The target is antibiotic biosynthesis monooxygenase from a Chloroflexota bacterium.

Target sequence: MVCLIFRAKAKPGKEDEAVKAMTKMAETVQAQEPGALAYVLHRLQEDPSTIVLYEQYADDAAFQGHTGTSHMGEMRSAFADLFDTTQVKVERLEHVAGFTRGEPS

Starting minibinder sequence: SVEEIIKKVEKKAKEIKKIKKKAKKSKKISKKRKKAFLEFLNYFESVLKRLKKALKKGDKKEAKRLMEQAESLEYALSPSSGIDDKAVQ

The predicted pose of the binder on its target:
Amino acid sequence: MVCLIFRAKAKPGKEDEAVKAMTKMAETVQAQEPGALAYVLHRLQEDPSTIVLYEQYADDAAFQGHTGTSHMGEMRSAFADLFDTTQVKVERLEHVAGFTRGEPS
Amino acid sequence: SVEEIIKKVEKKAKEIKKIKKKAKKSKKISKKRKKAFLEFLNYFESVLKRLKKALKKGDKKEAKRLMEQAESLEYALSPSSGIDDKAVQ
């Protein structure tokens, strides 16, 4: 299992466009990557220009597959235009315990 | 060792220079996105230069901070269509 937190700050004036692009990315990952077990997009409440993304992949092969997708390539080609690349942070996580539930029914 | 880490940093800096050359010649990226991407690569190079300096100086705290930053930038740079995947690893 590969778990990570991805943080990035949108450029001034690009906040809505950046969130829209990341939302589309999350929808595409959900639809096309069965090995992506979580891809959960957040904005910080204290600084809504900052996104925080929790990612979880079944194994290293699923993670490597994710990095090689065409939709990941498209996101990367837009990334430097939407985000302040000086404030990108990736933290690798060790999974210890926990769950996510689906939508309440 | 410190020497091994410095060699890896130098190798990565050379890879980024190759990526910059390919990006400048690319017809797959709009002029606006190309500019933003080259600025990102210039920043990444500056982080690597500072990391190399911190390693040679023995500044362990600064070197650790810059290594984490370089790893995050490498993640954001990993493969895109039209750019050589091996050059970002």

Every structure and every effect on binding described here is a computer prediction, not a measurement.

## Round 1: S72T

Does S72T compromise binding? Yes, predicted binding suffers. The binder's S72, on helix 3, lies against target residues V88, K89 and V90 and hydrogen-bonds to the V90 backbone. With threonine there, the binder can no longer be placed reliably on the target. Threonine keeps the hydroxyl but adds a methyl branch, which may be too bulky so close to the target's strand. The starting design stays.

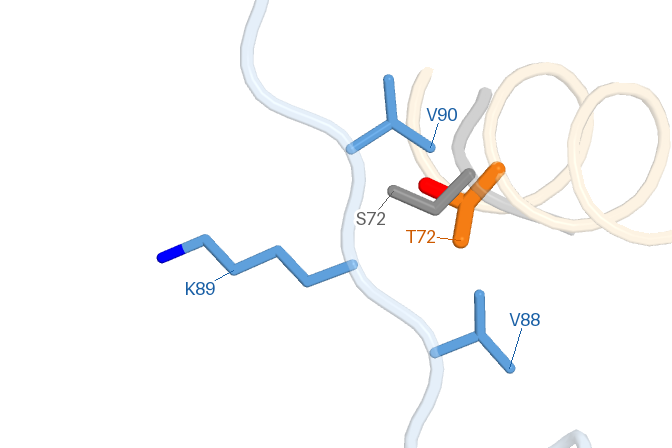
S72T beside target V88, K89 and V90, with the old side chain in gray, the new one in orange and the target's residues in blue. In every panel, a dashed line is a polar contact in that particular model; the text counts only contacts that most of the models share.

## Round 2: R33N, F40I and Y75R

Do R33N, F40I and Y75R together hurt or help? They hurt predicted binding and are dropped. In the starting binder, R33 touches target A78, F40 meets target T85, and Y75 rests among target L4, F63 and V90. The variant has no dependable binding position. Putting a charged arginine in that greasy patch is a plausible cause, though any of the substitutions could be responsible.

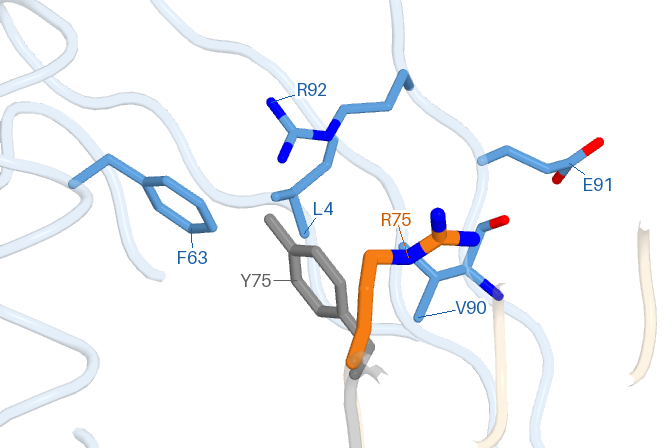
Y75R, with the variant overlaid on the earlier pose, near target L4, F63, V90, E91 and R92.

## Round 3: K32V and A36L

What do K32V and A36L do to affinity? They are predicted to lower it, so neither is kept. On binder helix 2, K32 forms a salt bridge with target D81, although it also sits near the like-charged target K14. The binder's A36 fits against target A80 and D81. Valine cannot make the salt bridge, and leucine may crowd a spot suited to alanine. Either could explain why the variant's placement becomes uncertain.

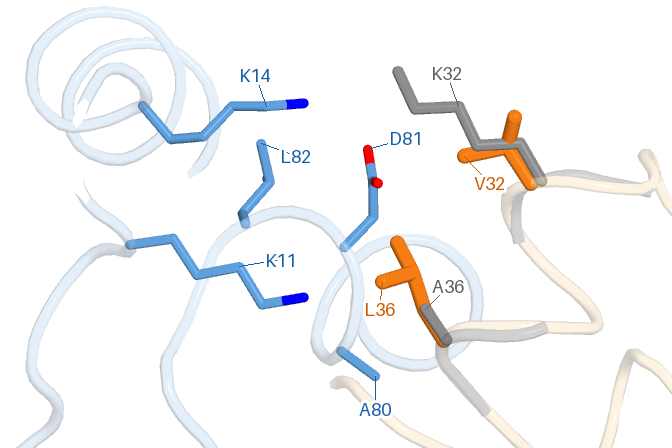
K32V and A36L, overlaid on the earlier pose, with target K11, K14, A80, D81 and L82.

## Round 4: S72A and S78G

Is binding stronger or weaker with S72A and S78G? Stronger, by prediction, and this becomes the best design so far. The binder's A72 gives up serine's hydrogen bond but still nestles against target V88, K89 and V90. In the binder's loop, G78 only grazes target R76, where S78 made a backbone hydrogen bond.

Elsewhere, binder E71 gains a salt bridge with target R92, and binder L73 reaches target V88. The smaller residues may let helix 3 settle more closely, but their contributions can't be separated.

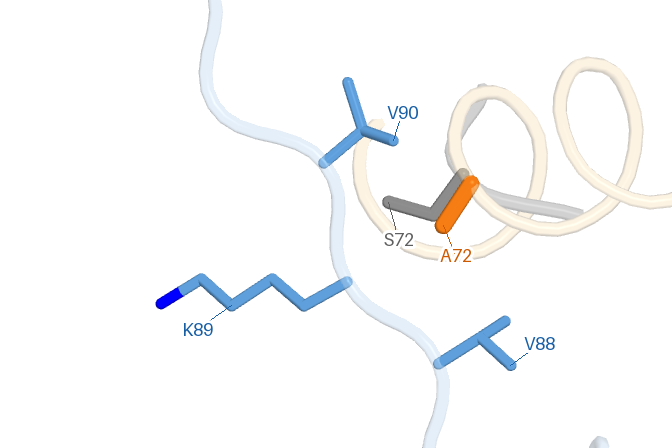
S72A next to target V88, K89 and V90.

## Round 5: L77A

Is L77A a good idea or a bad one for binding? A very good one: predicted affinity rises sharply, and the substitution is carried forward. On binder helix 3, L77 only brushes target R76, whereas A77 sits against target F79.

The binder's L73 now meets target T85, and its Y75 contacts target E55 and hydrogen-bonds to target H66. In exchange, Y75 leaves target V90, binder P79 leaves target T67, and binder E71 loses its salt bridge. Trimming the leucine seems to let the helix reseat in a way that suits the tyrosine.

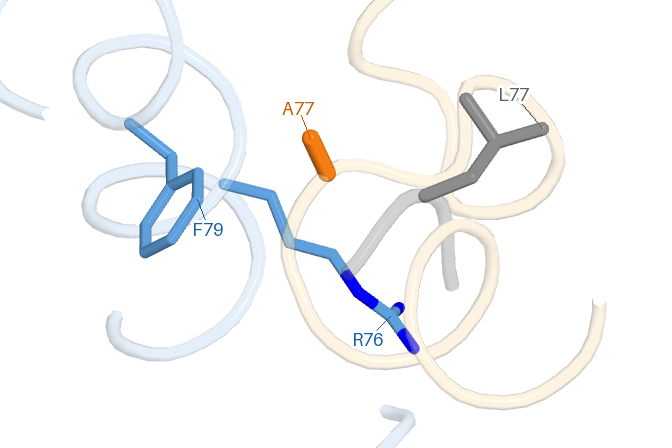
L77A with target R76 and F79.

## Round 6: F40Y and A76K

Do F40Y and A76K bring a gain in affinity? No, computed affinity falls steeply, and both are discarded. Binder position 40 touches target T85 with either ring. The binder's A76 faces target F6 and F79; lysine keeps those partners, reaches target M72, hydrogen-bonds to target Y39 and forms a salt bridge with target E55.

These added contacts don't explain the loss. Burying a long, charged side chain among aromatic rings may cost more than it returns, but F40Y could also contribute.

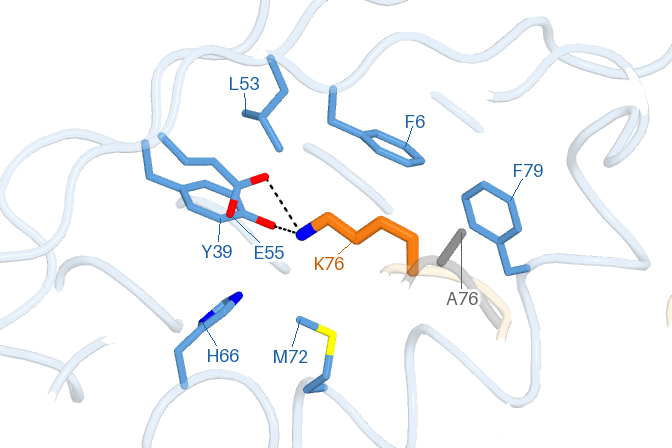
A76K among target F6, Y39, E55, M72 and F79.

## Round 7: Y75D and I83A

Do Y75D and I83A compromise binding? Yes, severely in the prediction, so the best design so far stands. The binder's Y75 is surrounded by target F6, E55, F63, H66, T67 and M72, with hydrogen bonds to E55 and H66. Its I83, on helix 4, has no lasting target contact.

The variant finds no convincing way to sit on the target. Y75D is the likelier cause, since aspartate removes the ring and brings a negative charge toward target E55.

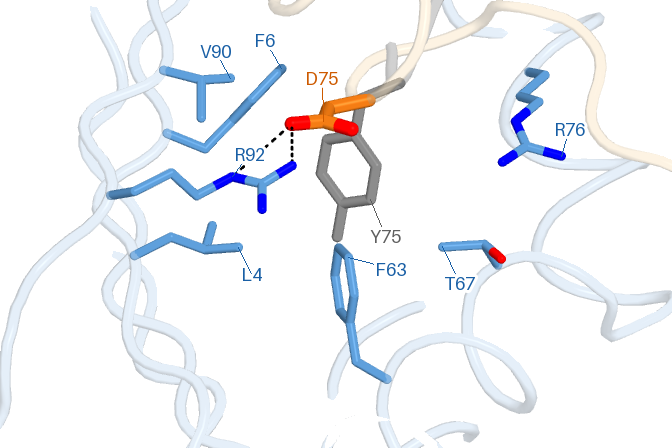
Y75D with target L4, F6, F63, T67, R76, V90 and R92.

## Round 8: K32H and I83S

Do K32H and I83S hurt or help? They help modelled binding, and both join the best design so far. By this stage binder K32 has no salt bridge, but it remains near the positive target K14. H32 avoids that pairing and lightly touches target D81. Binder position 83 makes no consistent contact before or after. Relief of charge repulsion is a reasonable guess, though neither substitution is tested alone.

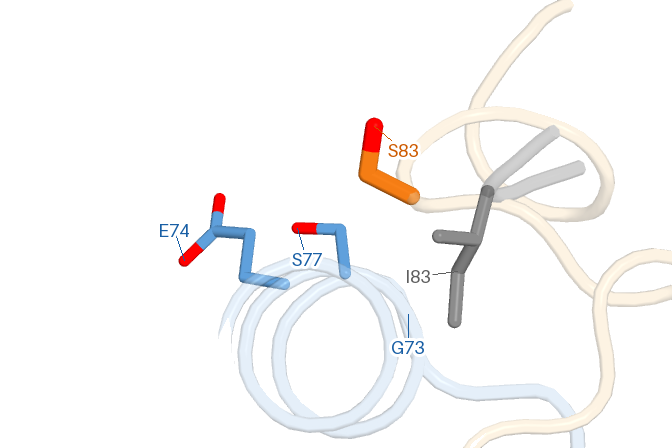
I83S, with the old binder overlaid on the new pose, near target G73, E74 and S77.

## Round 9: E4N and A76T

What do E4N and A76T do to affinity? They lower predicted affinity a great deal and are not kept. Position 4, on binder helix 1, stays out of the interface. Binder T76 retains alanine's contact with target F79 but loses target F6.

The binder's R33 also trades its hydrogen bonds to target S77 for contact with target A78, and its F40 loses target A80. This suggests that, in this design, the substitutions shift helix 2 as well.

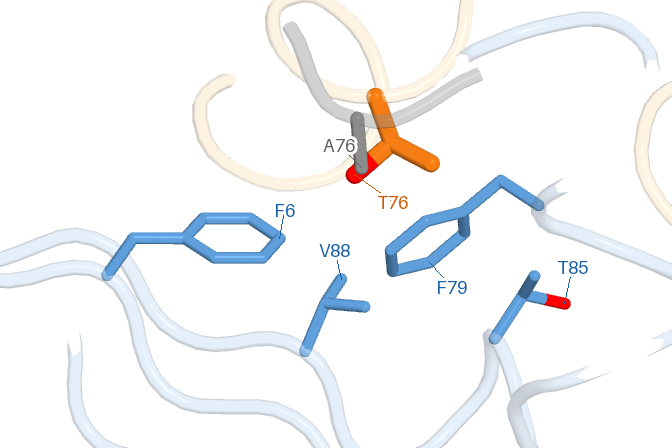
A76T with target F6, F79, T85 and V88.

## Round 10: K12L and A76T

Stronger or weaker with K12L and A76T? Binding is predicted to be much weaker, and the pair is set aside. Position 12, also on binder helix 1, doesn't engage the target. Again binder T76 loses target F6, and binder R33 lets go of target S77. The repeated pattern points to A76T as a poor fit in this particular sequence.

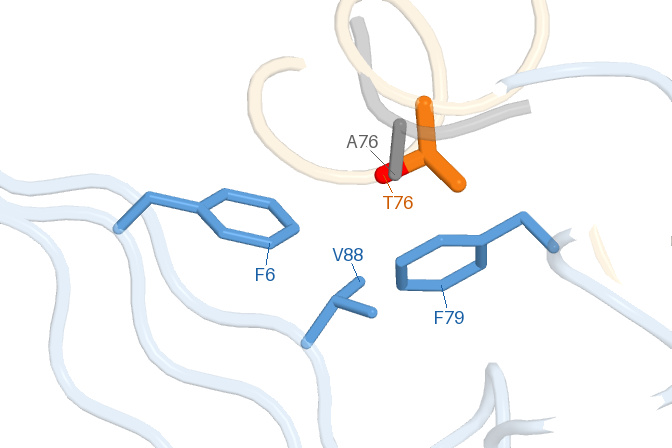
A76T beside target F6, F79 and V88.

## Round 11: E39D and S81P

Are E39D and S81P good or bad for binding? Neither, really: predicted binding holds steady, and they are not adopted. Binder position 39 is on helix 2 and position 81 is in a loop. Neither has a stable target partner before or after, which fits the lack of effect.

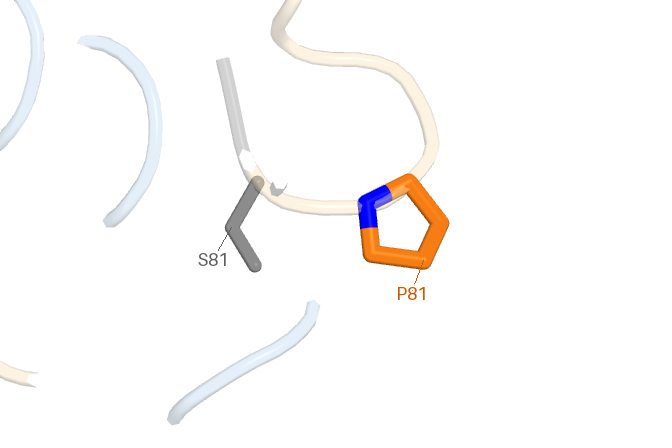
S81P, with the old binder overlaid on the new pose and no target residue close enough to draw.

## Round 12: Q69R and S81P

Are Q69R and S81P a gain-of-affinity pair? No, computed affinity is about the same, and the best design so far is unchanged. Unlike glutamine, R69 on binder helix 3 hydrogen-bonds to the backbone of target T86, while binder P81 again stays clear. The new bond may only just repay the cost of pinning down a flexible side chain.

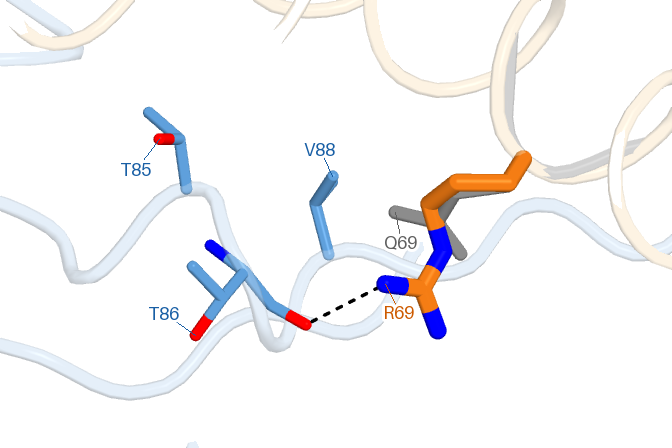
Q69R near target T85, T86 and V88.

## Round 13: F40M, A76T and D84T

Do F40M, A76T and D84T compromise binding? They don't; they are predicted to strengthen it, and all three are carried forward. Binder M40 keeps phenylalanine's contacts with target A80 and T85. On binder helix 4, T84 skims target G73 and R76, where D84 had no regular partner, and S83 gains a hydrogen bond to the backbone of target T69.

Binder T76 still loses target F6, and binder R33 still loses target S77, so the contacts don't fully explain the reversal. Perhaps flexible methionine accommodates the threonine, or the new hold on helix 4 compensates for it.

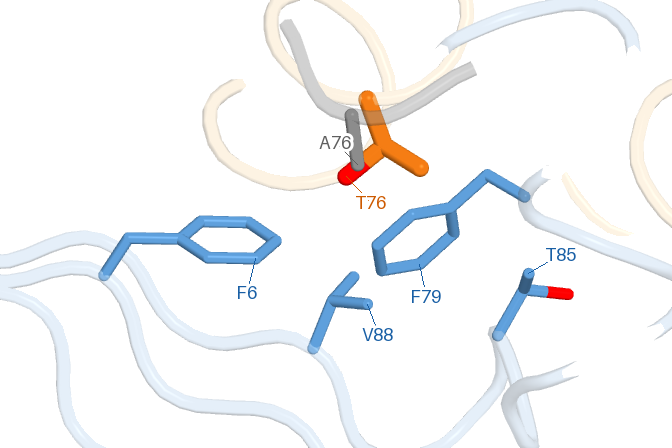
A76T alongside target F6, F79, T85 and V88.

## Round 14: K60E

Does K60E hurt or help? Neither, according to the prediction, so the lysine stays. Position 60 lies on binder helix 3, outside the interface with either residue, and reversing its charge appears to matter little.

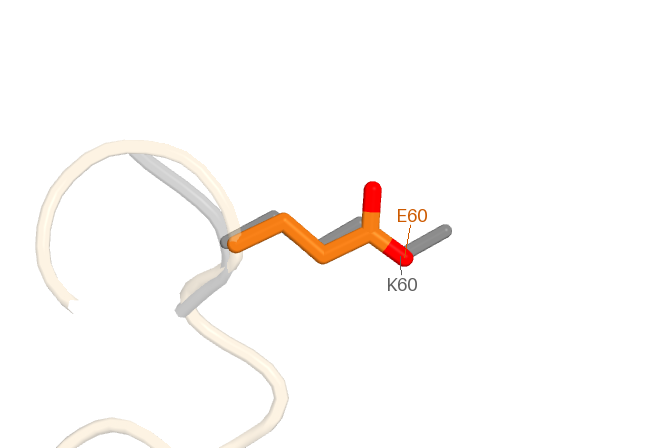
K60E, with no target residue near enough to be shown.

## Round 15: Q69T and Y75L

What do Q69T and Y75L do to affinity? Expected affinity drops a long way, and both are rejected. Binder position 69 loses only a glancing contact with target T86. Binder L75 keeps target V90 and the backbone hydrogen bond to target R76, but gives up target F6, E55, F63, H66, T67 and M72. That is probably the main damage: leucine is hydrophobic, but it lacks tyrosine's reach, flat ring and hydroxyl.

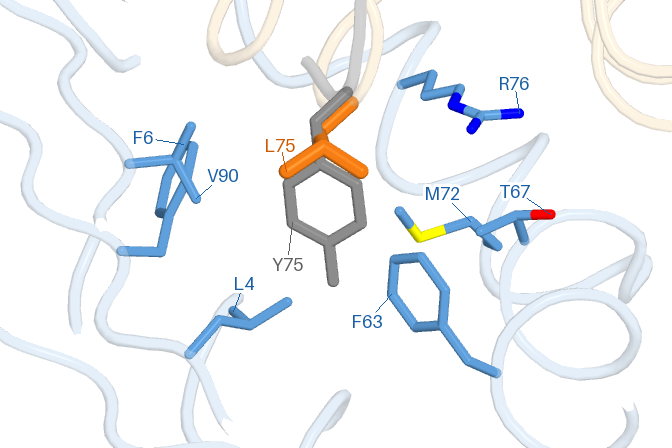
Y75L with target L4, F6, F63, T67, M72, R76 and V90.

## Round 16: T76V

Is binding stronger or weaker with T76V? About equal in the prediction, so threonine is retained. Binder V76 keeps target F79 and adds target F6 and V88, while binder L73 loses its own contact with V88. Valine and threonine are similar in shape, and the small gains and losses may cancel.

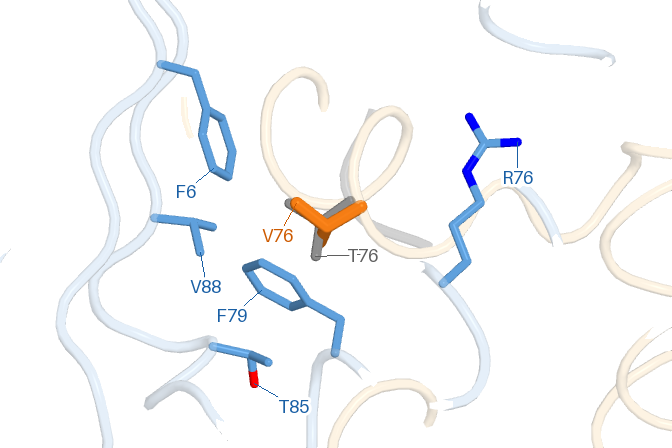
T76V among target F6, R76, F79, T85 and V88.

## The final design

The best design overall comes from round 13. It carries K32H, F40M, S72A, A76T, L77A, S78G, I83S and D84T, and is predicted to bind far better than the starting design, with a confidently modelled interface.

Final sequence: SVEEIIKKVEKKAKEIKKIKKKAKKSKKISKHRKKAFLEMLNYFESVLKRLKKALKKGDKKEAKRLMEQAEALEYTAGPSSGSTDKAVQ

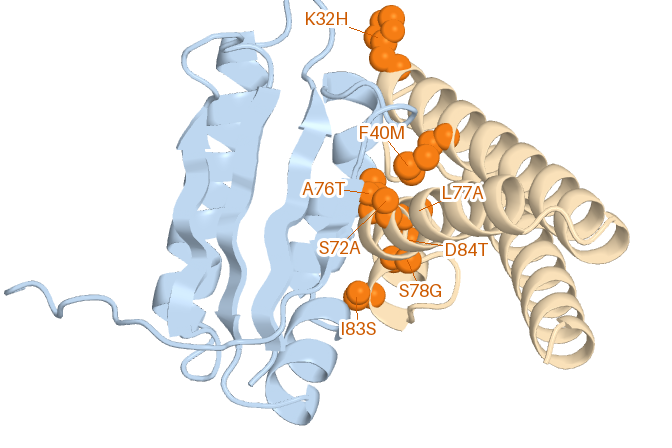
The whole final complex, with the target in pale blue, the binder in pale orange and the side chains that differ from the start as orange spheres.

## What this target wants

The predictions favor a binder anchored by helix 3, with tyrosine at position 75. Its ring lies among target F6, F63 and M72, and it hydrogen-bonds to target E55 and H66. Every variant that replaces it fares worse, although each also carries other substitutions.

Around that anchor, compact side chains are favored. Alanine suits binder position 72, against target V88 to V90, and alanine in place of leucine at 77 gives the clearest single gain. Binder position 76, facing target F79, takes alanine, while threonine or valine does well only in the designs that also carry M40 and T84.

Support comes from binder A36, M40 and Y43 along target A80, D81, T85 and T86, from binder E71 pairing with target R92, and from a small polar residue at binder position 83 reaching the target's backbone. The predictions argue against threonine at binder position 72 and, less directly, against lysine at 76, extra bulk at 36 and a positive charge near target K14. Extra hydrogen bonds or salt bridges do not by themselves improve predicted binding; a close fit around the tyrosine appears to matter more.